User: The target is the bacterial putative septation protein SpoVG: MEITEVSITPLEESRLKAYVNITFDEVFVIHGLRVIQGNHGMFVSMPARRLPDGSYKDIAHPITNAFRLKIQQVVLDAYKEIISENTLEKTEDQKQENVAVQ
The starting nanobody is: QVQLQESGGGLVQPGGSLRLSCAASGSFTNFDVMGWYRQAPGKQRELVAAIYSNGLKLYADSVKGRFTISRDNAKNTVYLQMNSLKPEDTAVYYCTARDAGSEHLYWGQGTQVTVSS

Here is the predicted structure of the unmutated complex.
């Protein structure tokens, strides 16, 4: 079971960093994953629904630790790729220089 | 040295389509990521889509379902098929490639895409 696409909507918030959608094997998508800034680092939360008693239950989740870690690694790496271009001021000047040099 | 050359930009009406291409030339390395960024006037540059050597695709949510990234590893070429174009997609589009070994990110010079009636 392979992760074949990730889409990310970054947010300007202290704890909720992004919404995420994941496509598996080019045939199945899960919406509503989130990147959360926790006290011990960033992590990925699964889509969940609110129950009548006010608690939350995941509507989709990995059932093995290995696949949970794979999802987290892929999503967090993709999130970091999205936000890394925020060093725009240097990169635009260096991009023009790199084109001229390269 | 690696040089990236974009092509396929231009003027198109809303709802139209364009296909961007970017070919790498010169001394080549193994690129683990190829992709597209865009920048509109007065705005920060943003990642549009990236494709990894293992086939994983990354999209900004704003283009998901409308844009498709693909690559031809034999030609060291990355493509961006842009469908259902909107005025908000108007920007200079830059091709990128990242060398797997050095992690150096190479940039093209950009191609203008304008979506206007």
């Amino acid at each position: 079971m392979e992760i074949t696409e990730v889409s990310i909507t970054p947010l300007e918030e202290s704890r909720l960093k992004a919404y995420v959608n994941i496509t598996f094997d080019e045939v199945f998508v899960i919406h509503g994953l989130r990147v959360i800034q926790g006290n011990h680092g960033m992590f990925v939360s699964m889509p969940a629904r609110r129950l009548p008693d006010g608690s939350y239950k995941d509507i989709a989740h990995p059932i093995t630790n290995a696949f949970r870690l794979k999802i987290q690694q892929v999503v967090l790496d993709a999130y970091k790729e999205i936000i890394s271009e925020n060093t725009l001021e240097k990169t635009e000047d260096q991009k023009q220089e790199n084109v001229a040099v390269q | 040295q690696v040089q990236l050359q974009e092509s396929g930009g231009g003027l198109v009406q809303p709802g139209g389509s364009l296909r961007l291409s970017c070919a790498a030339s010169g001394s080549f390395t193994n690129f683990d990521v190829m992709g597209w960024y865009r920048q509109a006037p007065g705005k920060q540059r943003e990642l549009v889509a990236a494709i990894y050597s293992n086939g994983l695709k990354l999209y900004a949510d704003s283009v998901k379902g409308r844009f498709t990234i693909s690559r031809d590893n034999a030609k060291n070429t990355v493509y961006l098929q842009m469908n259902s174009l909107k005025p908000e997609d108007t920007a200079v589009y830059y091709c990128t490639a990242r060398d797997a070994g050095s992690e150096h990110l190479y940039w093209g010079q950009g191609t203008q895409v304008t979506v206007s009636s």
What is the site like?

Expert: It includes the target's strand from T4 to T9, neighboring I3, and a helical face where hydrophobic V74, A78 and I82 lie beside acidic D77, E81 and E85. All structures and binding effects here come from computation, with nothing measured. Numbering is sequential along each chain, not an antibody scheme.

User: What do the binder edits Y52L and L105F do?

Expert: Y52 is in CDR2 and L105 in CDR3, with unknown contacts because the starting design cannot be placed reliably. The variant is predicted to bind worse. Its placement is also uncertain, so the start remains the current lead.

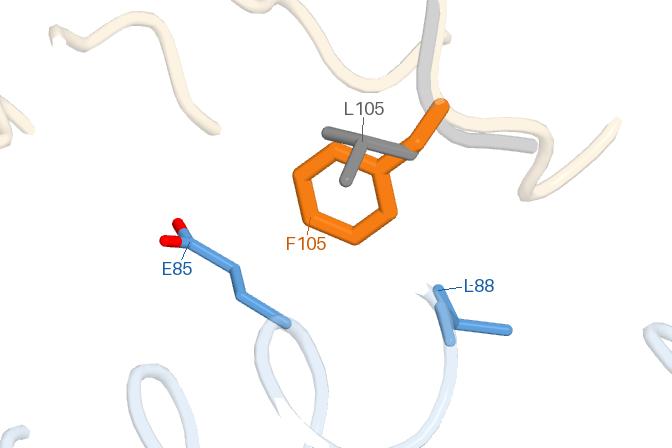
L105F near target E85 and L88, with the old side chain gray, the new one orange and target residues blue. In every panel, a dashed line is a polar contact in that particular model; a bond that most other predictions lack is treated as absent in the text.

User: How about L56D, Y59L and Y106K?

Expert: L56 and Y59 in CDR2 and Y106 in CDR3 have no assignable partners. This step is predicted to weaken binding and is dropped, with no dependable structure to explain why.

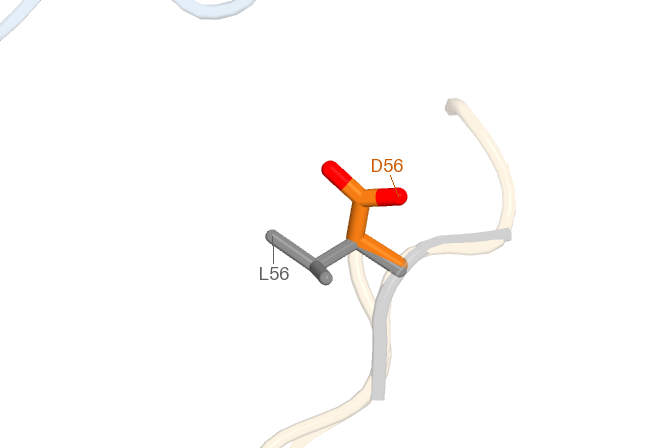
L56D, with no target residue close enough to draw.

User: And K57N, Y59E and Y106F?

Expert: These affect the same loops, again with unknown contacts. The variant is predicted to bind more weakly. Its position stays unresolved, and the start is retained.

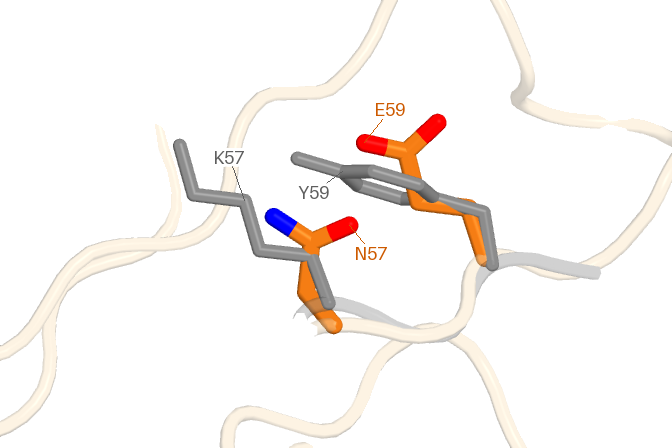
Y59E and K57N, with no target residue close enough to draw.

User: What about L105R alone?

Expert: The CDR3 leucine has no established contacts. With arginine, the design is predicted to bind far more tightly and becomes the current lead. It now adopts a defined pose, with R105 forming a salt bridge to target E81. The positive charge probably anchors the loop against the acidic helix.

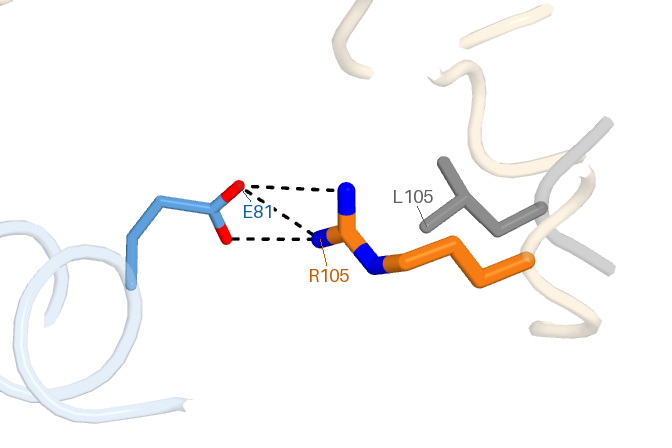
L105R beside target E81.

User: What happens with L58F?

Expert: L58 in CDR2 nestles against target V6, I8, A78, E81 and I82, between strand and helix. Phenylalanine is predicted to destabilize the complex greatly and is rejected. No reliable pose remains, suggesting that the rigid ring does not fit the space leucine fills.

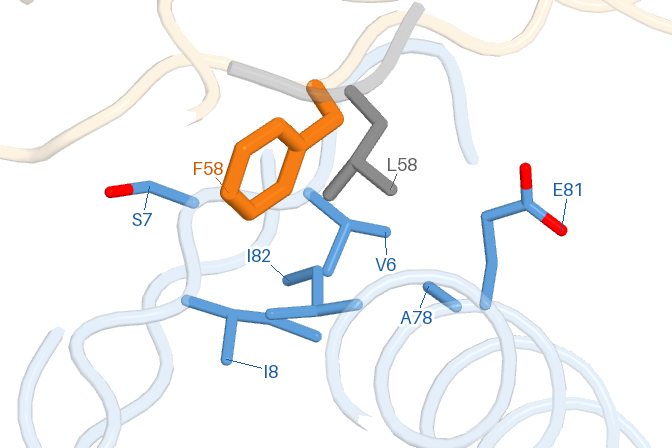
L58F among target V6, I8, A78, E81 and I82.

User: What about D32E, H104G and R105L together?

Expert: D32 in CDR1 and H104 in CDR3 have no lasting contacts, while R105 pairs with target E81. Predicted binding is about unchanged, and the current lead stays. G104 grazes target K90, and L105 brushes target E81, T87 and T91. Binder R98 takes up a salt bridge to target E81, which may compensate for the missing arginine.

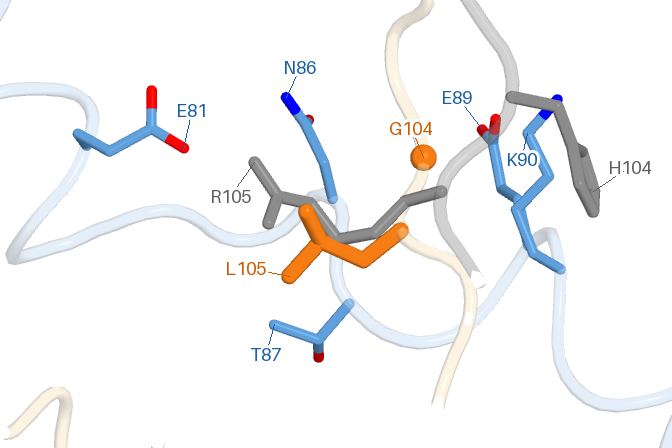
R105L and H104G near target E81, T87 and K90.

User: Does Y106F change anything?

Expert: Y106 in CDR3 makes no persistent contact with the target. The variant is predicted to bind about equally well and is not adopted. Phenylalanine finds no partner either, so the hydroxyl seems unimportant.

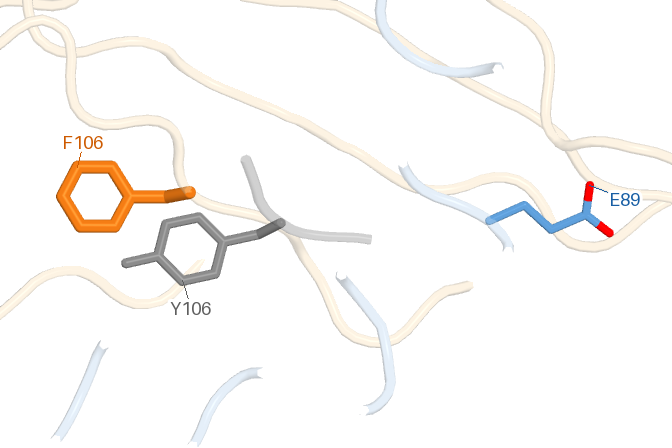
Y106F near target E89.

User: How do L56F, K57A and L58V fare?

Expert: In CDR2, L56 rests on target I3, T4 and E5, K57 makes backbone-to-backbone hydrogen bonds with target T4 and V6, and L58 lies between strand and helix. The variant is predicted to bind much more weakly and is discarded. It has no clear placement. Alanine can still make backbone bonds, so altered packing on either side is a plausible cause, though the edits cannot be separated.

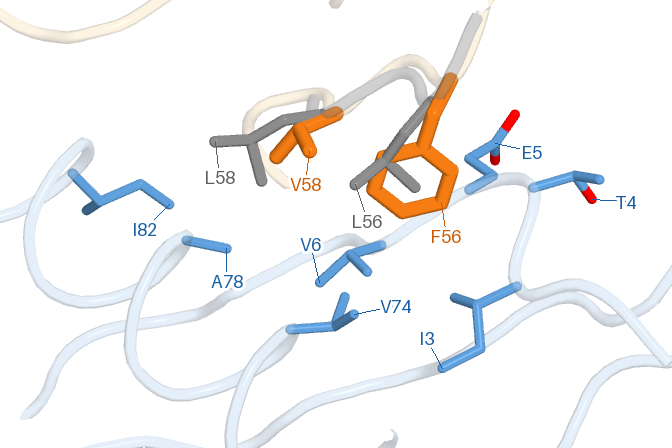
L56F and L58V with target I3, V6, V74, A78 and I82.

User: And Y52F, L56I and L58R?

Expert: Y52 skims target D77, A78 and E81, L56 lies along target I3 to E5, and L58 fills its largely hydrophobic groove. Together the edits are predicted to destabilize the complex severely, and none is kept. The pose becomes uncertain. Burying a charge at 58 is a likely cost, but this step does not isolate it.

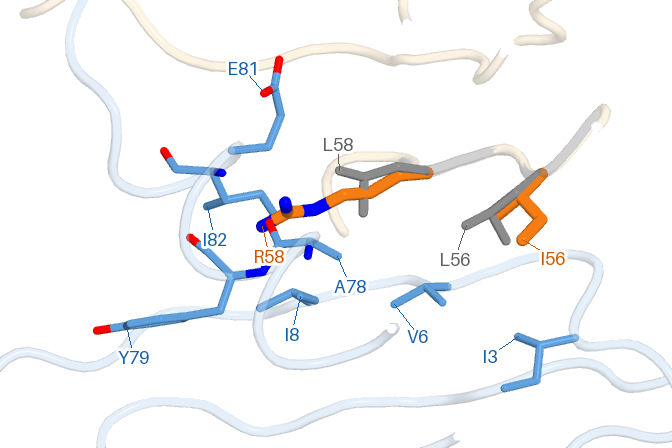
L58R and L56I with target I3, V6, I8, A78 and I82.

User: What comes of V33F, D99G and G101D?

Expert: V33 in CDR1 only just reaches target E81, and D99 and G101 in CDR3 have no regular partners. This design is predicted to bind better and becomes the current lead. F33 presses against target E81, which gains a salt bridge from binder R98 and loses its contact with binder L58. The larger ring may add packing, and removing the neighboring aspartate may free R98, but neither effect is isolated.

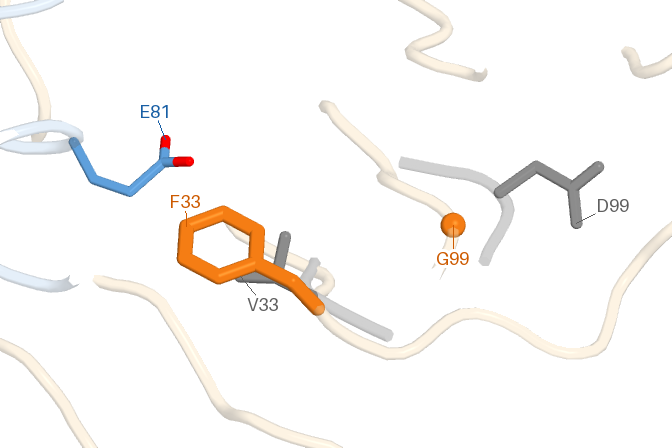
V33F and D99G with target E81.

User: What about L56I and Y59V?

Expert: L56 contacts target I3, T4 and E5. Y59 leans on target E5 and hydrogen-bonds through its backbone to the backbone of target V6 and I8. The pair is predicted to stabilize the complex and is carried forward. I56 now touches target I3 and V74, while V59 keeps the contacts with target E5 and V6. Binder R45 gains a salt bridge to target E85, binder K57 packing against target E5, and binder D61 a hydrogen bond to target S7, although L58 leaves target I8. Branched isoleucine may suit the hydrophobic patch between strand and helix, but either edit could be responsible.

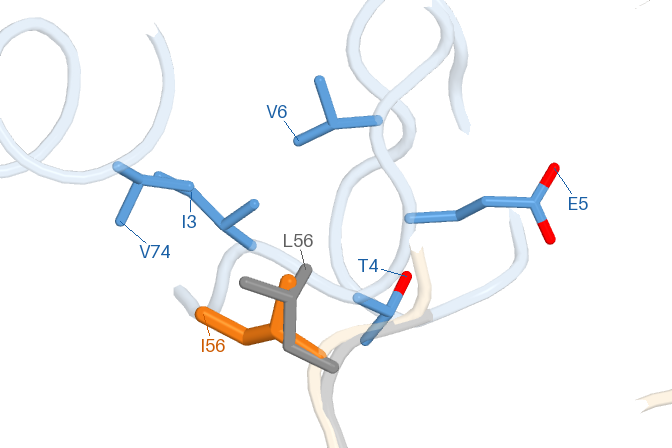
L56I with target I3, T4, E5, V6 and V74.

User: How about I56L, K57R and R105L?

Expert: I56 sits against target I3 and V74, K57 follows the target strand, and R105 pairs with target E81 and E85. The variant is predicted to bind far worse, so the current lead holds. L56 exchanges target V74 for E5. R57 keeps its backbone bonds and adds salt bridges to target E5 and E26, while L105 merely rests on target E85. Binder Y37, R45 and Y52 lose polar links to the helix. The new charge pairs apparently cannot offset a looser hold there.

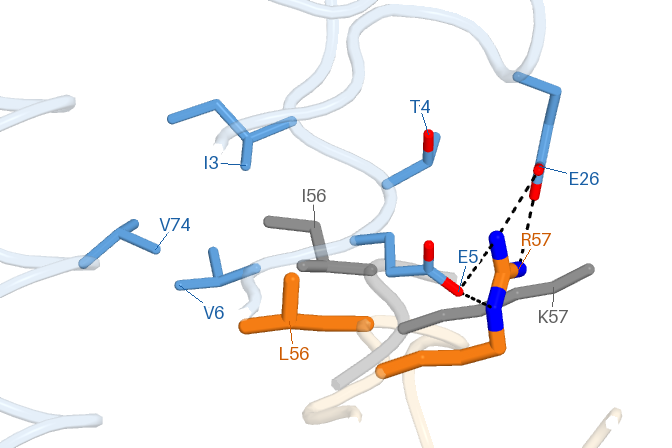
K57R and I56L with target I3, E5, E26 and V74.

User: What do T29V, H104Y and Y106F do?

Expert: T29 in CDR1 and both CDR3 residues lack sustained target contacts. The design is predicted to bind more tightly, making it the current lead. The replacements have no steady partners either, so the contacts do not explain the gain.

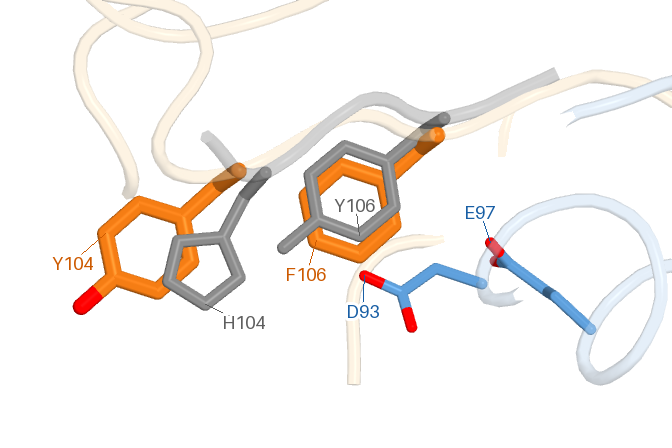
Y106F and H104Y near target D93 and E97.

User: And R105E?

Expert: R105 forms salt bridges with target E81 and E85 and lies against the latter. Reversing its charge is predicted to destabilize the complex sharply, so arginine stays. The variant cannot be placed with confidence, probably because glutamate repels the acids that arginine attracts.

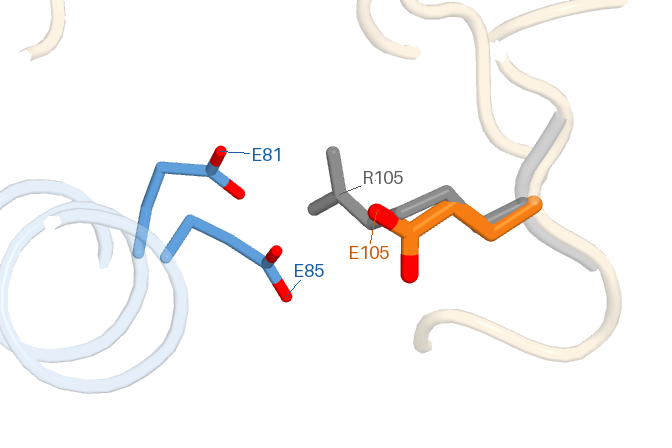
R105E beside target E81 and E85.

User: What happens with I56V, L58F and R98H?

Expert: I56 touches target I3 and V74, L58 touches target V6, A78 and I82, and R98 in CDR3 pairs with target D77 and E81. Much weaker binding is predicted, and the edits are dropped. No settled pose emerges. L58F was very damaging alone and may suffice here, though shorter, mostly neutral histidine is also unlikely to replace arginine's salt bridges.

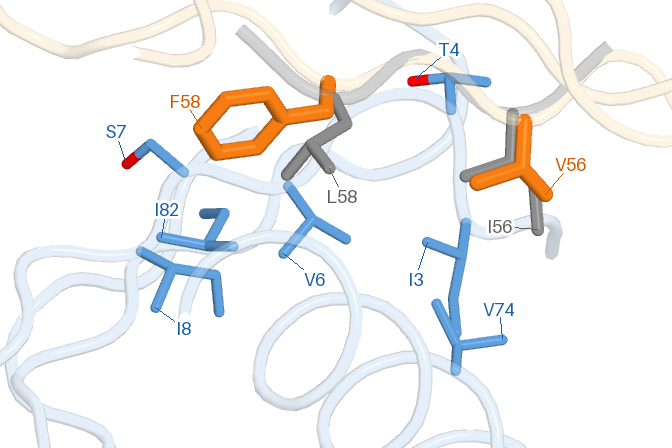
L58F and I56V with target I3, V6, I8, V74 and I82.

User: How do Y52E, I56L and K57R fare?

Expert: Y52 hydrogen-bonds to target D77, I56 spans target I3 and V74, and K57 pairs with the target strand. This variant is predicted to bind much worse and is set aside. E52 has no stable partner, L56 spreads over target I3, T4, E5 and V74, and R57 again bridges to target E5 and E26. The binder shifts, separating its R45 from target E85, L58 from target V6 and R98 from target D77. Repulsion between E52 and target D77 may contribute.

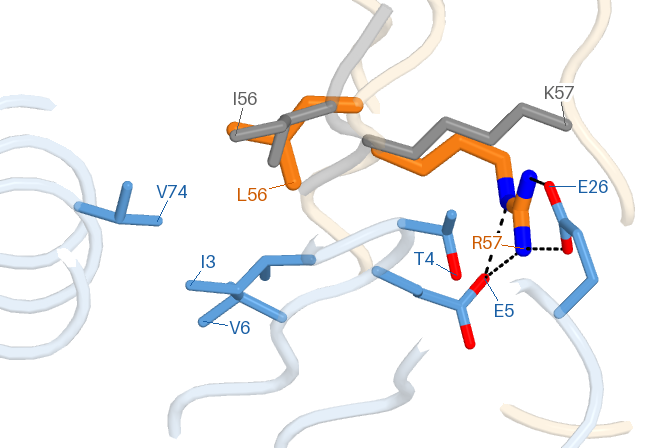
K57R and I56L among target I3, T4, E5, E26 and V74.

User: What about Y52K with I56L?

Expert: Again, Y52 bonds to target D77 and I56 contacts target I3 and V74. The edits are predicted to destabilize the complex greatly and are not kept. K52 forms a salt bridge with target D77, and L56 spreads as before. However, the binder moves, and its Y37, R45 and R98 lose links to target E81, E85 and D77, respectively. Lysine may compete with R98, or leucine may alter how CDR2 sits.

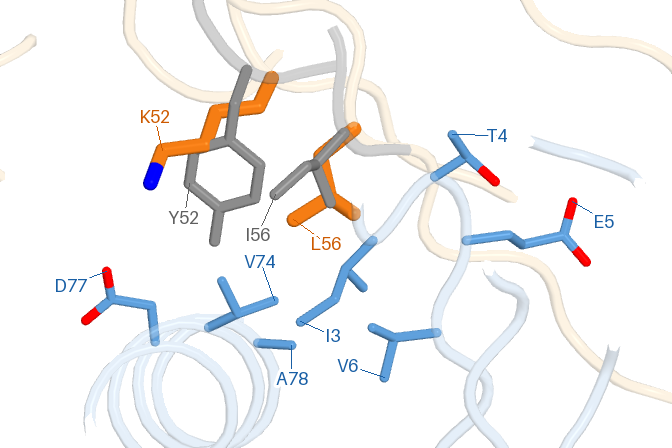
I56L and Y52K with target I3, V74, D77 and A78.

User: And I56V, R98Y and F106V?

Expert: I56 reaches target I3 and V74, R98 bridges to target D77 and E81, and F106 has no consistent contact. The variant is predicted to bind more weakly, leaving the current lead in place. V56 retains only target I3, Y98 just grazes target E81, and V106 finds no partner. Binder Y52 also loses its bond to target D77. Lost charge and reduced hydrophobic reach could both matter.

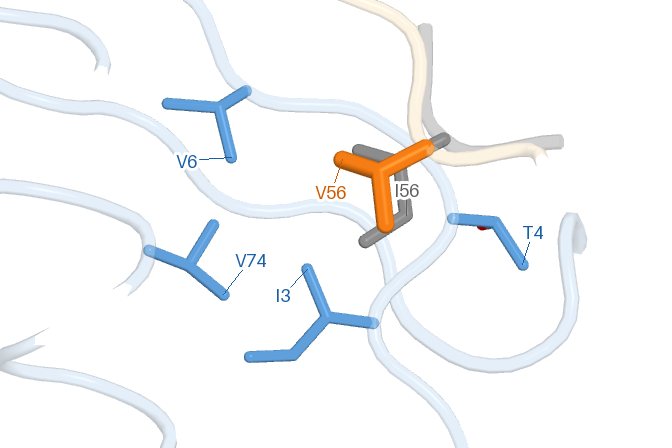
I56V with target I3, T4, V6 and V74.

User: What does L58I do?

Expert: L58 fits against target V6, A78 and I82. With isoleucine, the design is predicted to bind far more weakly, so leucine stays. I58 keeps only target A78, and the pose changes. Binder V59 gains a backbone hydrogen bond to target S7, but binder Y37 loses its bond to target E81, and binder Y52 and R98 lose theirs to target D77. The side chains are isomers, so the groove seems sensitive to where they branch.

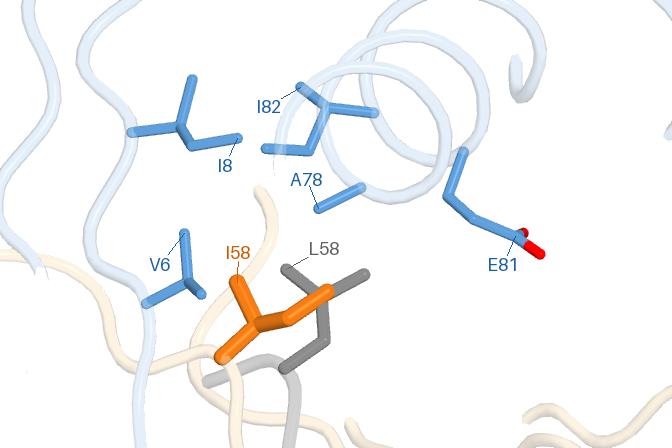
L58I among target V6, I8, A78, E81 and I82.

User: Which design comes out best, and what does this target want?

Expert: The best carries T29V, V33F, L56I, Y59V, D99G, G101D, H104Y, L105R and Y106F, and is predicted to bind far more tightly than the start. Its sequence is: QVQLQESGGGLVQPGGSLRLSCAASGSFVNFDFMGWYRQAPGKQRELVAAIYSNGIKLVADSVKGRFTISRDNAKNTVYLQMNSLKPEDTAVYYCTARGADSEYRFWGQGTQVTVSS

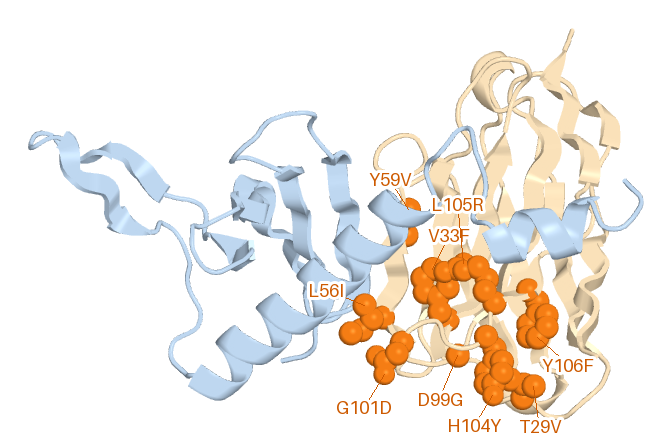
The final complex, with the target pale blue, the binder pale orange and side chains that differ from the start as orange spheres.

The predictions favor a CDR2 whose backbone pairs with the target strand through K57 and V59, with closely fitting aliphatic side chains alongside: isoleucine at 56 against target I3 and V74, and especially leucine at 58 against target V6, A78 and I82.

Along the acidic helix, they favor arginines: binder R98 for target D77 and E81, binder R105 for target E81 and E85, and framework R45 for target E85. Binder aromatics support these, with Y52 hydrogen-bonding to target D77, Y37 to target E81, and F33 resting on that same glutamate. Framework L47, K64 and W107 extend the interface to target I82, E5 and Q94, respectively.

The predictions argue against reshaping binder L58 or putting an acid at 105 and, from combined edits only, against replacing binder Y52 or R98. They also disfavor gaining a new salt bridge at the expense of the existing network on the helix.